# Substitutions in a minibinder against a bacterial Roadblock/LAMTOR2 domain protein

The target, a bacterial Roadblock/LAMTOR2 domain-containing protein: MDENVLATVRRLPGVRSAHLLTPLTSVAGLGDLEASQLSLLSALVGALGQASEGTGVGALSEAMIEGLNGSIVARSLGEDIGAIVVTEAKANLGLIRLELRKLPRSSP

The starting binder, 67 residues long: SEEERRNLLIQINAKKINQGWLKLSAKRRLSKSSDPEERKRIIERYLRGKRELEEQIEELERELEAQ

In silico complex, binder last:
Amino acid sequence: MDENVLATVRRLPGVRSAHLLTPLTSVAGLGDLEASQLSLLSALVGALGQASEGTGVGALSEAMIEGLNGSIVARSLGEDIGAIVVTEAKANLGLIRLELRKLPRSSP
Amino acid sequence: SEEERRNLLIQINAKKINQGWLKLSAKRRLSKSSDPEERKRIIERYLRGKRELEEQIEELERELEAQ
């Protein structure tokens, strides 16, 4: 179930938070992010999807952002839902991506 | 407060961006359906989501004006 995968990801070393986000709300989440931060992450998923479609790359699958102090990992789960993980610098991004692939994708 | 005002603006702008996400989602679903009843459900779902998002933005704008 989606909550079990999020809990597993949240417990991985270096993970600050893990969320399922839609255009309207956070469906589920574990971590210390505030409403404004969650809104930004939701908009990020939306923008990545729109950019991916608009440039002809196609439907969003995964994206990663590396910052000075950590990373943001995004995985689309359907037309209007995505998973977002925020990490510290030392996190194992490969393992996080592997775990996120266990989340069910919504049918198109 | 100044921080509270900034956080409200962030949320408003993020939700405005997500109006585009909601519309894209509906367009994608419609492009995959030729069944009139399914298309009607997709449009109705979109209109409900659109209304809900507009209400969320309006609520945040009212809070911002009260600052």

The site has a helical face of mostly small or hydrophobic residues, including A35, S36, S39, L40, S42, A43, V45 and G46, followed by Q50 and E53. Beside it lie two target loops, one carrying T22 to T25 and the other the acidic pair E79 and D80. The binder lays its first helix along this surface, while its second helix reaches the loops.

All structures and binding outcomes here come from computation, and none has been measured. Each step makes substitutions in the template, meaning the best binder so far, and is judged against it.

## Step 1: W21Y

Binder W21 lies against target T22, P23, V45, G46, D80 and I81, and hydrogen-bonds to the backbone of target E79.

Predicted affinity following W21Y turns out far lower. The variant has no reliably modelled position on the target, so its contacts cannot be read. Tyrosine is aromatic too, but its single ring probably cannot span this patch and place a hydrogen-bond donor as the indole does. The template is unchanged.

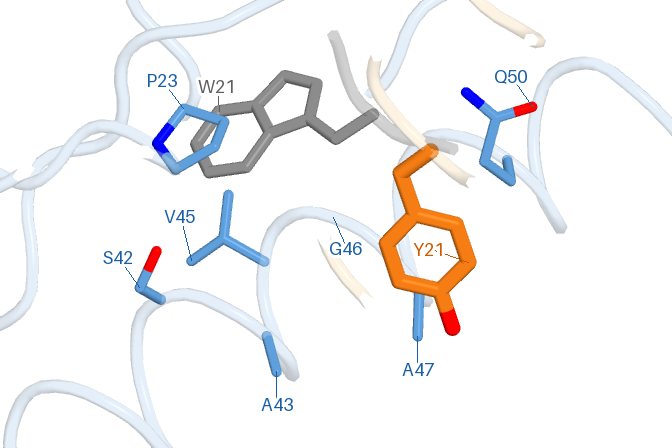
W21Y near target P23, V45 and G46, with the old side chain in gray, the new one in orange and target residues in blue. Here and below, any dashes link polar atoms that lie close in one sampled model; only those that persist from model to model count as bonds in the text.

## Step 2: I10F + R29K

Binder I10 rests against target L40. Binder R29 lies along target E79 and forms a salt bridge with D80.

Once this variant is adopted, the binder is expected to hold the target much more loosely. K29 preserves the arginine's contacts, and binder S25 gains a hydrogen bond to the target E79 backbone. However, F10 only grazes target L40, binder N7 leaves target S36, and binder Q11 leaves target A35 and S39. The ring may fit poorly and lift this end of the helix, though neither substitution is tested alone. Both are dropped.

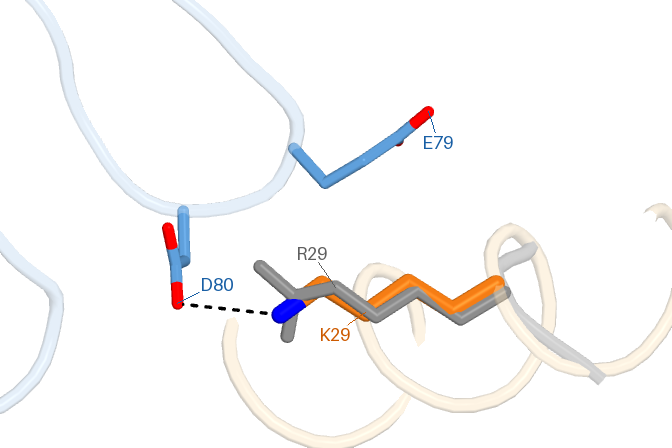
R29K beside target E79 and D80.

## Step 3: N7D + L22P

In the first helix, binder N7 touches target S36, and binder L22 touches target P23.

The computed effect on affinity is strongly detrimental, and no dependable complex emerges. Proline lacks the backbone hydrogen that a helix needs, so placing it next to binder W21 probably distorts the interface. A cost from the new charge at position 7 cannot be excluded. The template stays.

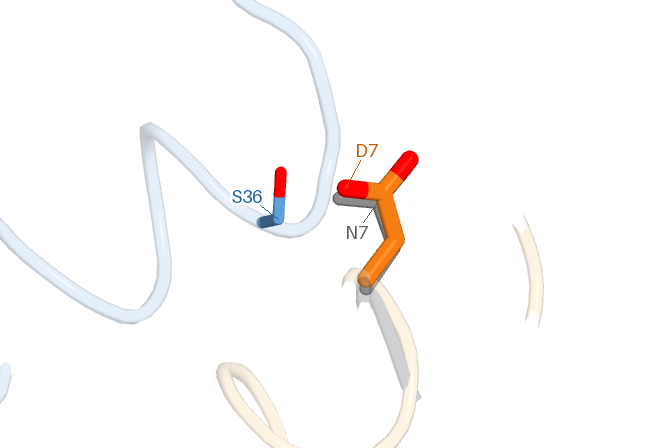
N7D beside target S36.

## Step 4: K32R + L53Q

Binder K32 forms a salt bridge with target E79 and touches P108. Binder L53, in the second helix, leans on target L24.

Introducing K32R + L53Q sharply lowers predicted affinity. R32 keeps the lysine's contacts, while Q53 still meets target L24 and adds a hydrogen bond to the target P23 backbone. Meanwhile, binder N18 loses its own bond to that backbone, and binder E52 leaves target L24. Glutamine may compete with N18 while giving poorer hydrophobic cover, but the two substitutions cannot be separated. Neither is kept.

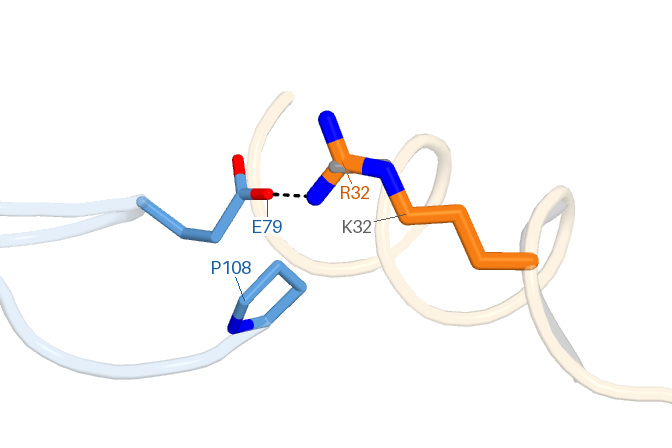
K32R with target E79 and P108.

## Step 5: A14P + E52R

The methyl group of binder A14 sits against target S39, and binder E52 contacts target L24.

This pair renders the binder far less potent at binding in the model. P14 touches target S39 and L40, and R52 still reaches target L24, but binder N7 and Q11 lose contacts with target A35, S36 and S39. A proline kink could displace those earlier turns, although the charge reversal may also contribute. The pair is discarded.

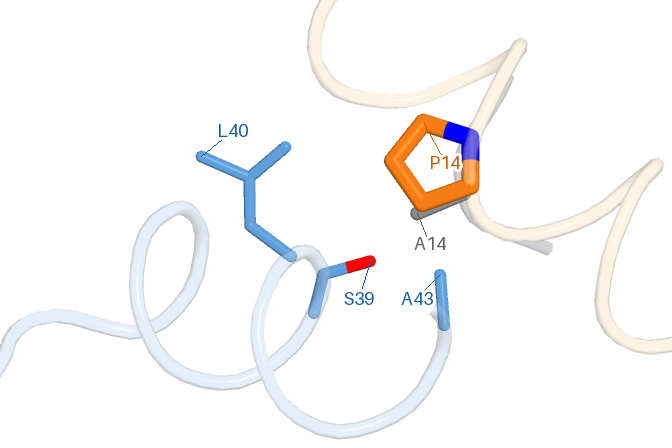
A14P near target S39, L40 and A43.

## Step 6: A14K + G20Q

Binder A14 again starts against target S39, while binder G20 makes only glancing contact with target Q50.

Computed affinity following A14K + G20Q turns out much lower, and the binder's placement becomes uncertain. Both substitutions put long side chains where the helices approach closely. Crowding is a plausible cause, at either position or both. The template remains the starting design.

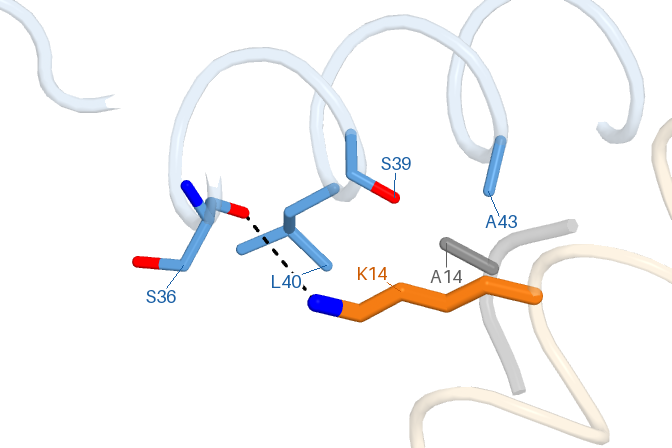
A14K facing target S36, S39, L40 and A43.

## Step 7: N7S

Binder N7 meets target S36 at one end of the interface.

With N7S adopted, the binder is predicted to bind about as before. The shorter serine hardly reaches target S36, which suggests that this contact contributes little. It also adds some weight to suspicion of the proline in step 3, although serine does not test aspartate's charge. The template keeps N7.

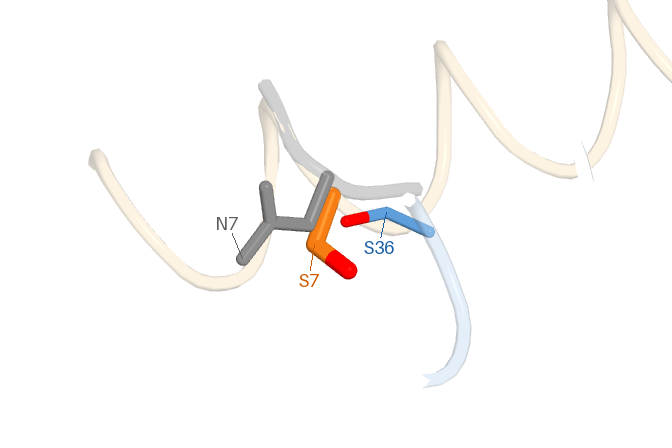
N7S next to target S36.

## Step 8: S25A + G49L

Binder S25 lies against target E79. Binder G49, in the second helix, only brushes target L24.

The expected effect on affinity is beneficial. A25 touches both target E79 and D80, L49 settles against target L24, and binder K15 gains a hydrogen bond to the backbone of that same leucine. Alanine and leucine both favor helices more than the residues they replace, and leucine adds hydrophobic surface. Either substitution could be responsible, and both enter the template.

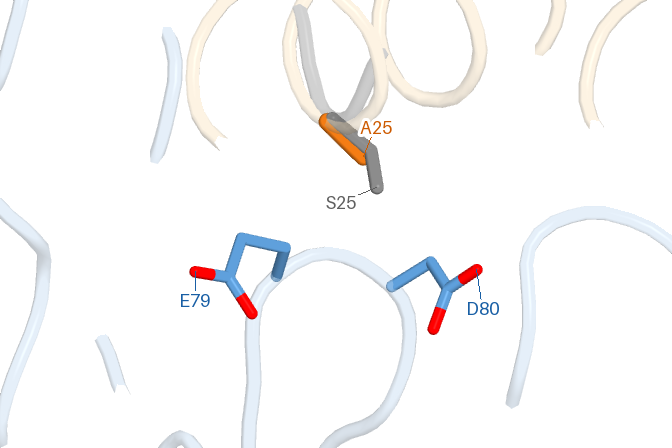
S25A beside target E79 and D80.

## Step 9: Q11E + E52I

Binder Q11 spans target A35, S36 and S39, and binder E52 touches target L24.

Introducing Q11E + E52I leaves modelled affinity roughly where it is. E11 retains only target A35, while I52 maintains the contact with target L24. Binder K15 switches its hydrogen bond from the target L24 backbone to T25. Binder I10 loses target S36, and binder L49 loses target L24. These shifts may be minor or may offset one another. Neither substitution is taken forward from this step.

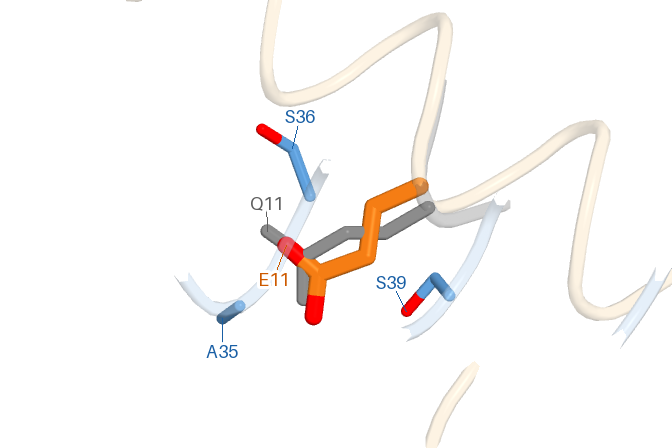
Q11E with target A35, S36 and S39.

## Step 10: L24Q

The binder's own L24, in its first helix, lies against target Q50 and E53.

L24Q renders the binder more potent at binding, by prediction. Yet Q24 only skims target Q50, so the contacts do not explain the gain. One possibility is that a polar side chain, which can stay hydrated, suits these polar neighbors better than leucine does. L24Q joins the template.

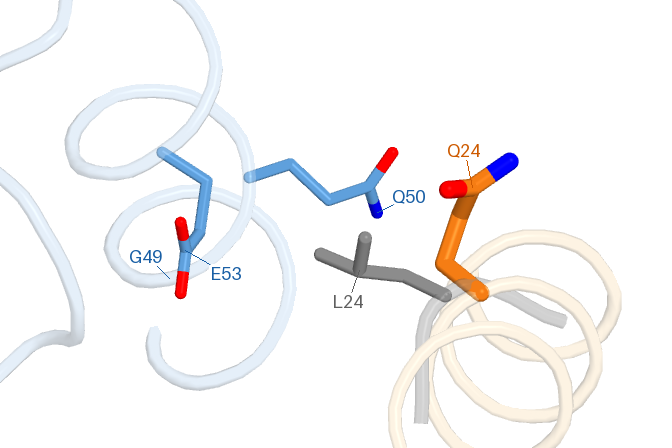
Binder L24Q near target Q50 and E53.

## Step 11: E3K

Binder E3, near the amino terminus, has no persistent contact with the target.

Predicted affinity following E3K turns out essentially unchanged. K3 also makes no lasting contact, so it probably lies too far from the target for its charge to matter much. The template keeps E3.

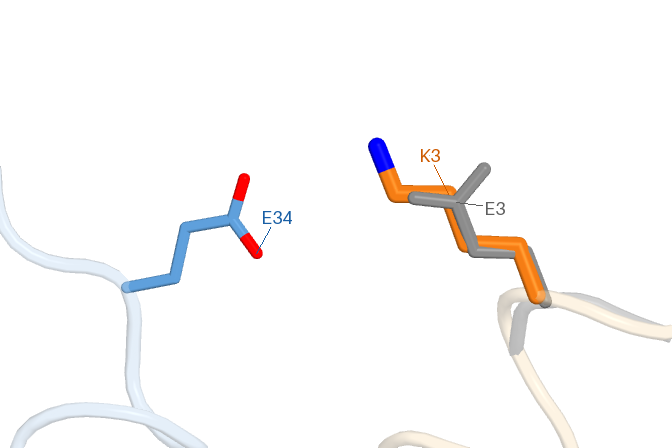
E3K with target E34.

## Step 12: Q11E + I12V

Binder Q11 touches target A35, S36 and S39, whereas binder I12 makes no steady contact.

With this pair in place, the binder is expected to bind much as before. E11 keeps target A35 and S36 but loses S39, and V12 stays clear of the target. Together with step 9, this suggests that position 11 tolerates a negative charge and some loss of contact. The template does not change.

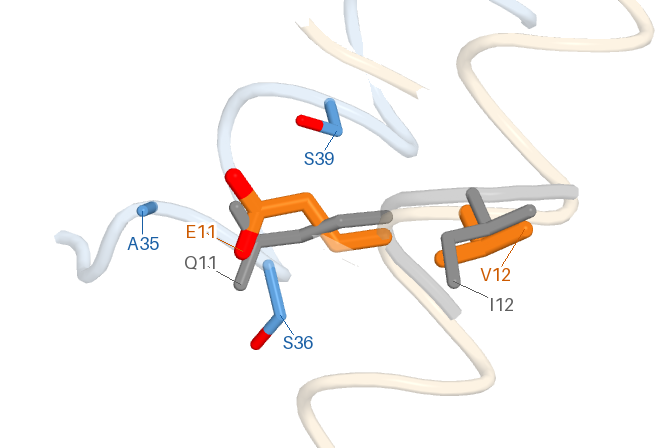
Q11E + I12V near target A35, S36 and S39.

## Step 13: A14I + W21L + L49R

Binder A14 touches target S39, and binder L49 touches target L24. Binder W21 covers target T22, P23, S42, V45, G46 and D80 and bonds to the E79 backbone.

The predicted effect on affinity is severely detrimental, with no trustworthy binding arrangement. Leucine offers neither the indole's breadth nor its hydrogen bond, which fits the result with tyrosine. Isoleucine may also crowd position 14, and arginine brings charge beside a target leucine, so no single cause is established. All three are dropped.

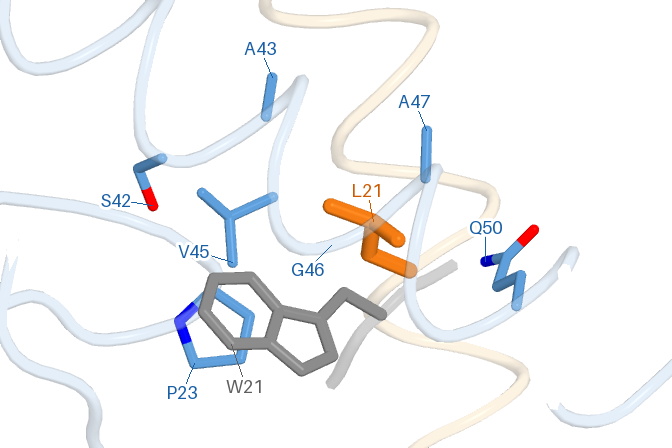
W21L among target P23, S42, V45 and G46.

## Step 14: I12V + I17L + E52I

Binder I12 is clear of the target, binder I17 now only grazes target A43, and binder E52 contacts target L24.

Introducing these substitutions raises computed affinity. V12 remains out of contact, L17 still just brushes target A43, and I52 rests on target L24. Binder K32 also recovers a contact with target P108 that had lapsed.

The contacts offer little explanation. Isoleucine may be a better partner than glutamate for the target leucine, and leucine at 17 may steady the helix. However, I12V and E52I each gave no gain when paired with Q11E, and I17L is never tested alone. All three enter the template.

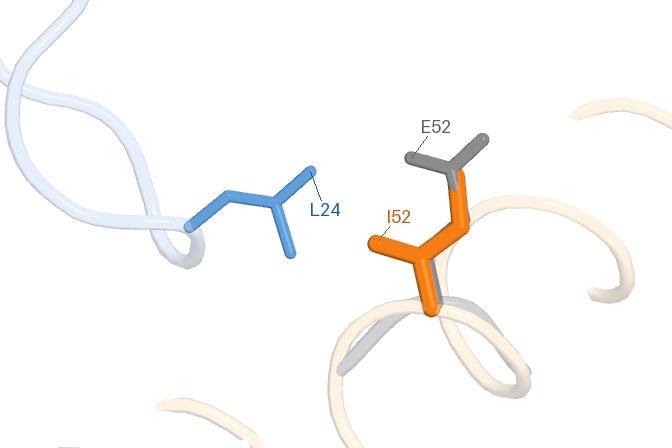
E52I against target L24.

## Step 15: N18Y + K32R + L49E

Binder N18 touches target P23 and hydrogen-bonds to both its backbone and target S42. Binder K32 pairs with target E79 and touches P108, while binder L49 now only skims target L24 and D80.

The combination renders the binder far less potent at binding in the prediction, and no convincing complex forms. Tyrosine probably cannot reproduce asparagine's compact hydrogen bonding, and E49 may be repelled by target D80. K32R has now appeared in two unfavorable variants, but never alone. The template stands.

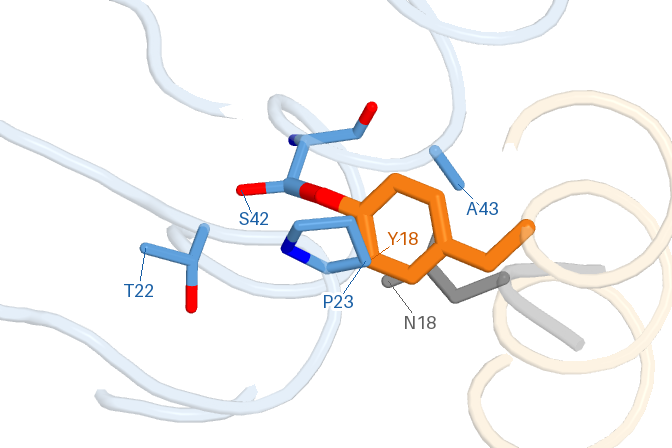
N18Y near target T22, P23, S42 and A43.

## Step 16: N18W

Binder N18 links the target P23 backbone to target S42, this time with no other position altered.

Modelled affinity following N18W turns out far lower. W18 reaches target P23, V45, G46, D80 and I81 and hydrogen-bonds to S42, but the bond to the P23 backbone is gone. The binder shifts: its I10 and A14 find new contacts along the target helix, while its I10 and Q11 leave target S36 and Q11 also leaves A35.

The new indole appears to intrude on the patch that binder W21 occupies in the template. As with tyrosine, a large ring seems a poor replacement for this small amide, however much surface it touches. N18W is not kept.

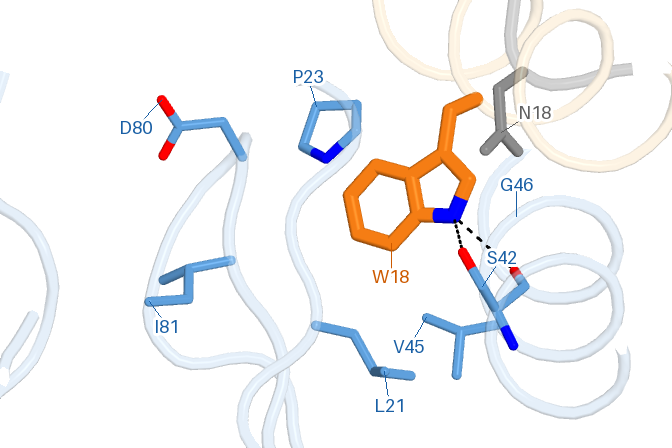
N18W with target P23, S42, V45, G46, D80 and I81, with the old binder laid onto the new pose.

## The final design

The best design overall is the template from step 14: SEEERRNLLIQVNAKKLNQGWLKQAAKRRLSKSSDPEERKRIIERYLRLKRILEEQIEELERELEAQ

It carries I12V + I17L + L24Q + S25A + G49L + E52I. It is predicted to bind far better than the starting design, and its interface is modelled with confidence.

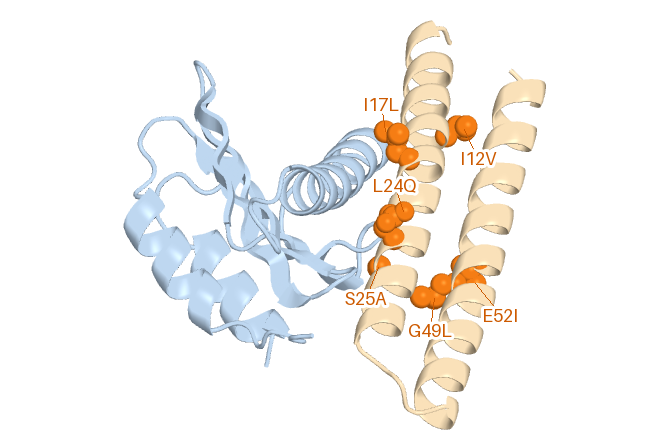
The whole final complex, with the target in pale blue, the binder in pale orange and side chains that differ from the start as orange spheres.

## What this target wants from a binder

The predictions favor a center built on binder W21 and N18. Tryptophan covers the patch around target P23, V45 and G46 and bonds to the E79 backbone, while the compact asparagine links target P23 and S42. Each position fares much worse under a substitution tested alone.

Around that center, the favored design keeps positive side chains at binder 28, 29, 32 and 45, facing target E53, E79 and D80, though no step tests removing these charges. It presents hydrophobic I52 and L53 to target L24, with L49 nearby, and K15 bonds to target T25. Binder I10 meets target L40, and small alanines occupy binder 14 and 25. Beside target Q50 and E53, glutamine is preferred to leucine at binder 24. Binder positions 3, 7, 11 and 12 appear more forgiving.

The predictions argue most directly against shrinking binder W21 or putting a large ring at 18. With less certainty, because the substitutions come in combinations, they also discourage proline within the first helix, extra bulk at 10, 14 or 20, charge at 49 and a polar residue at 53.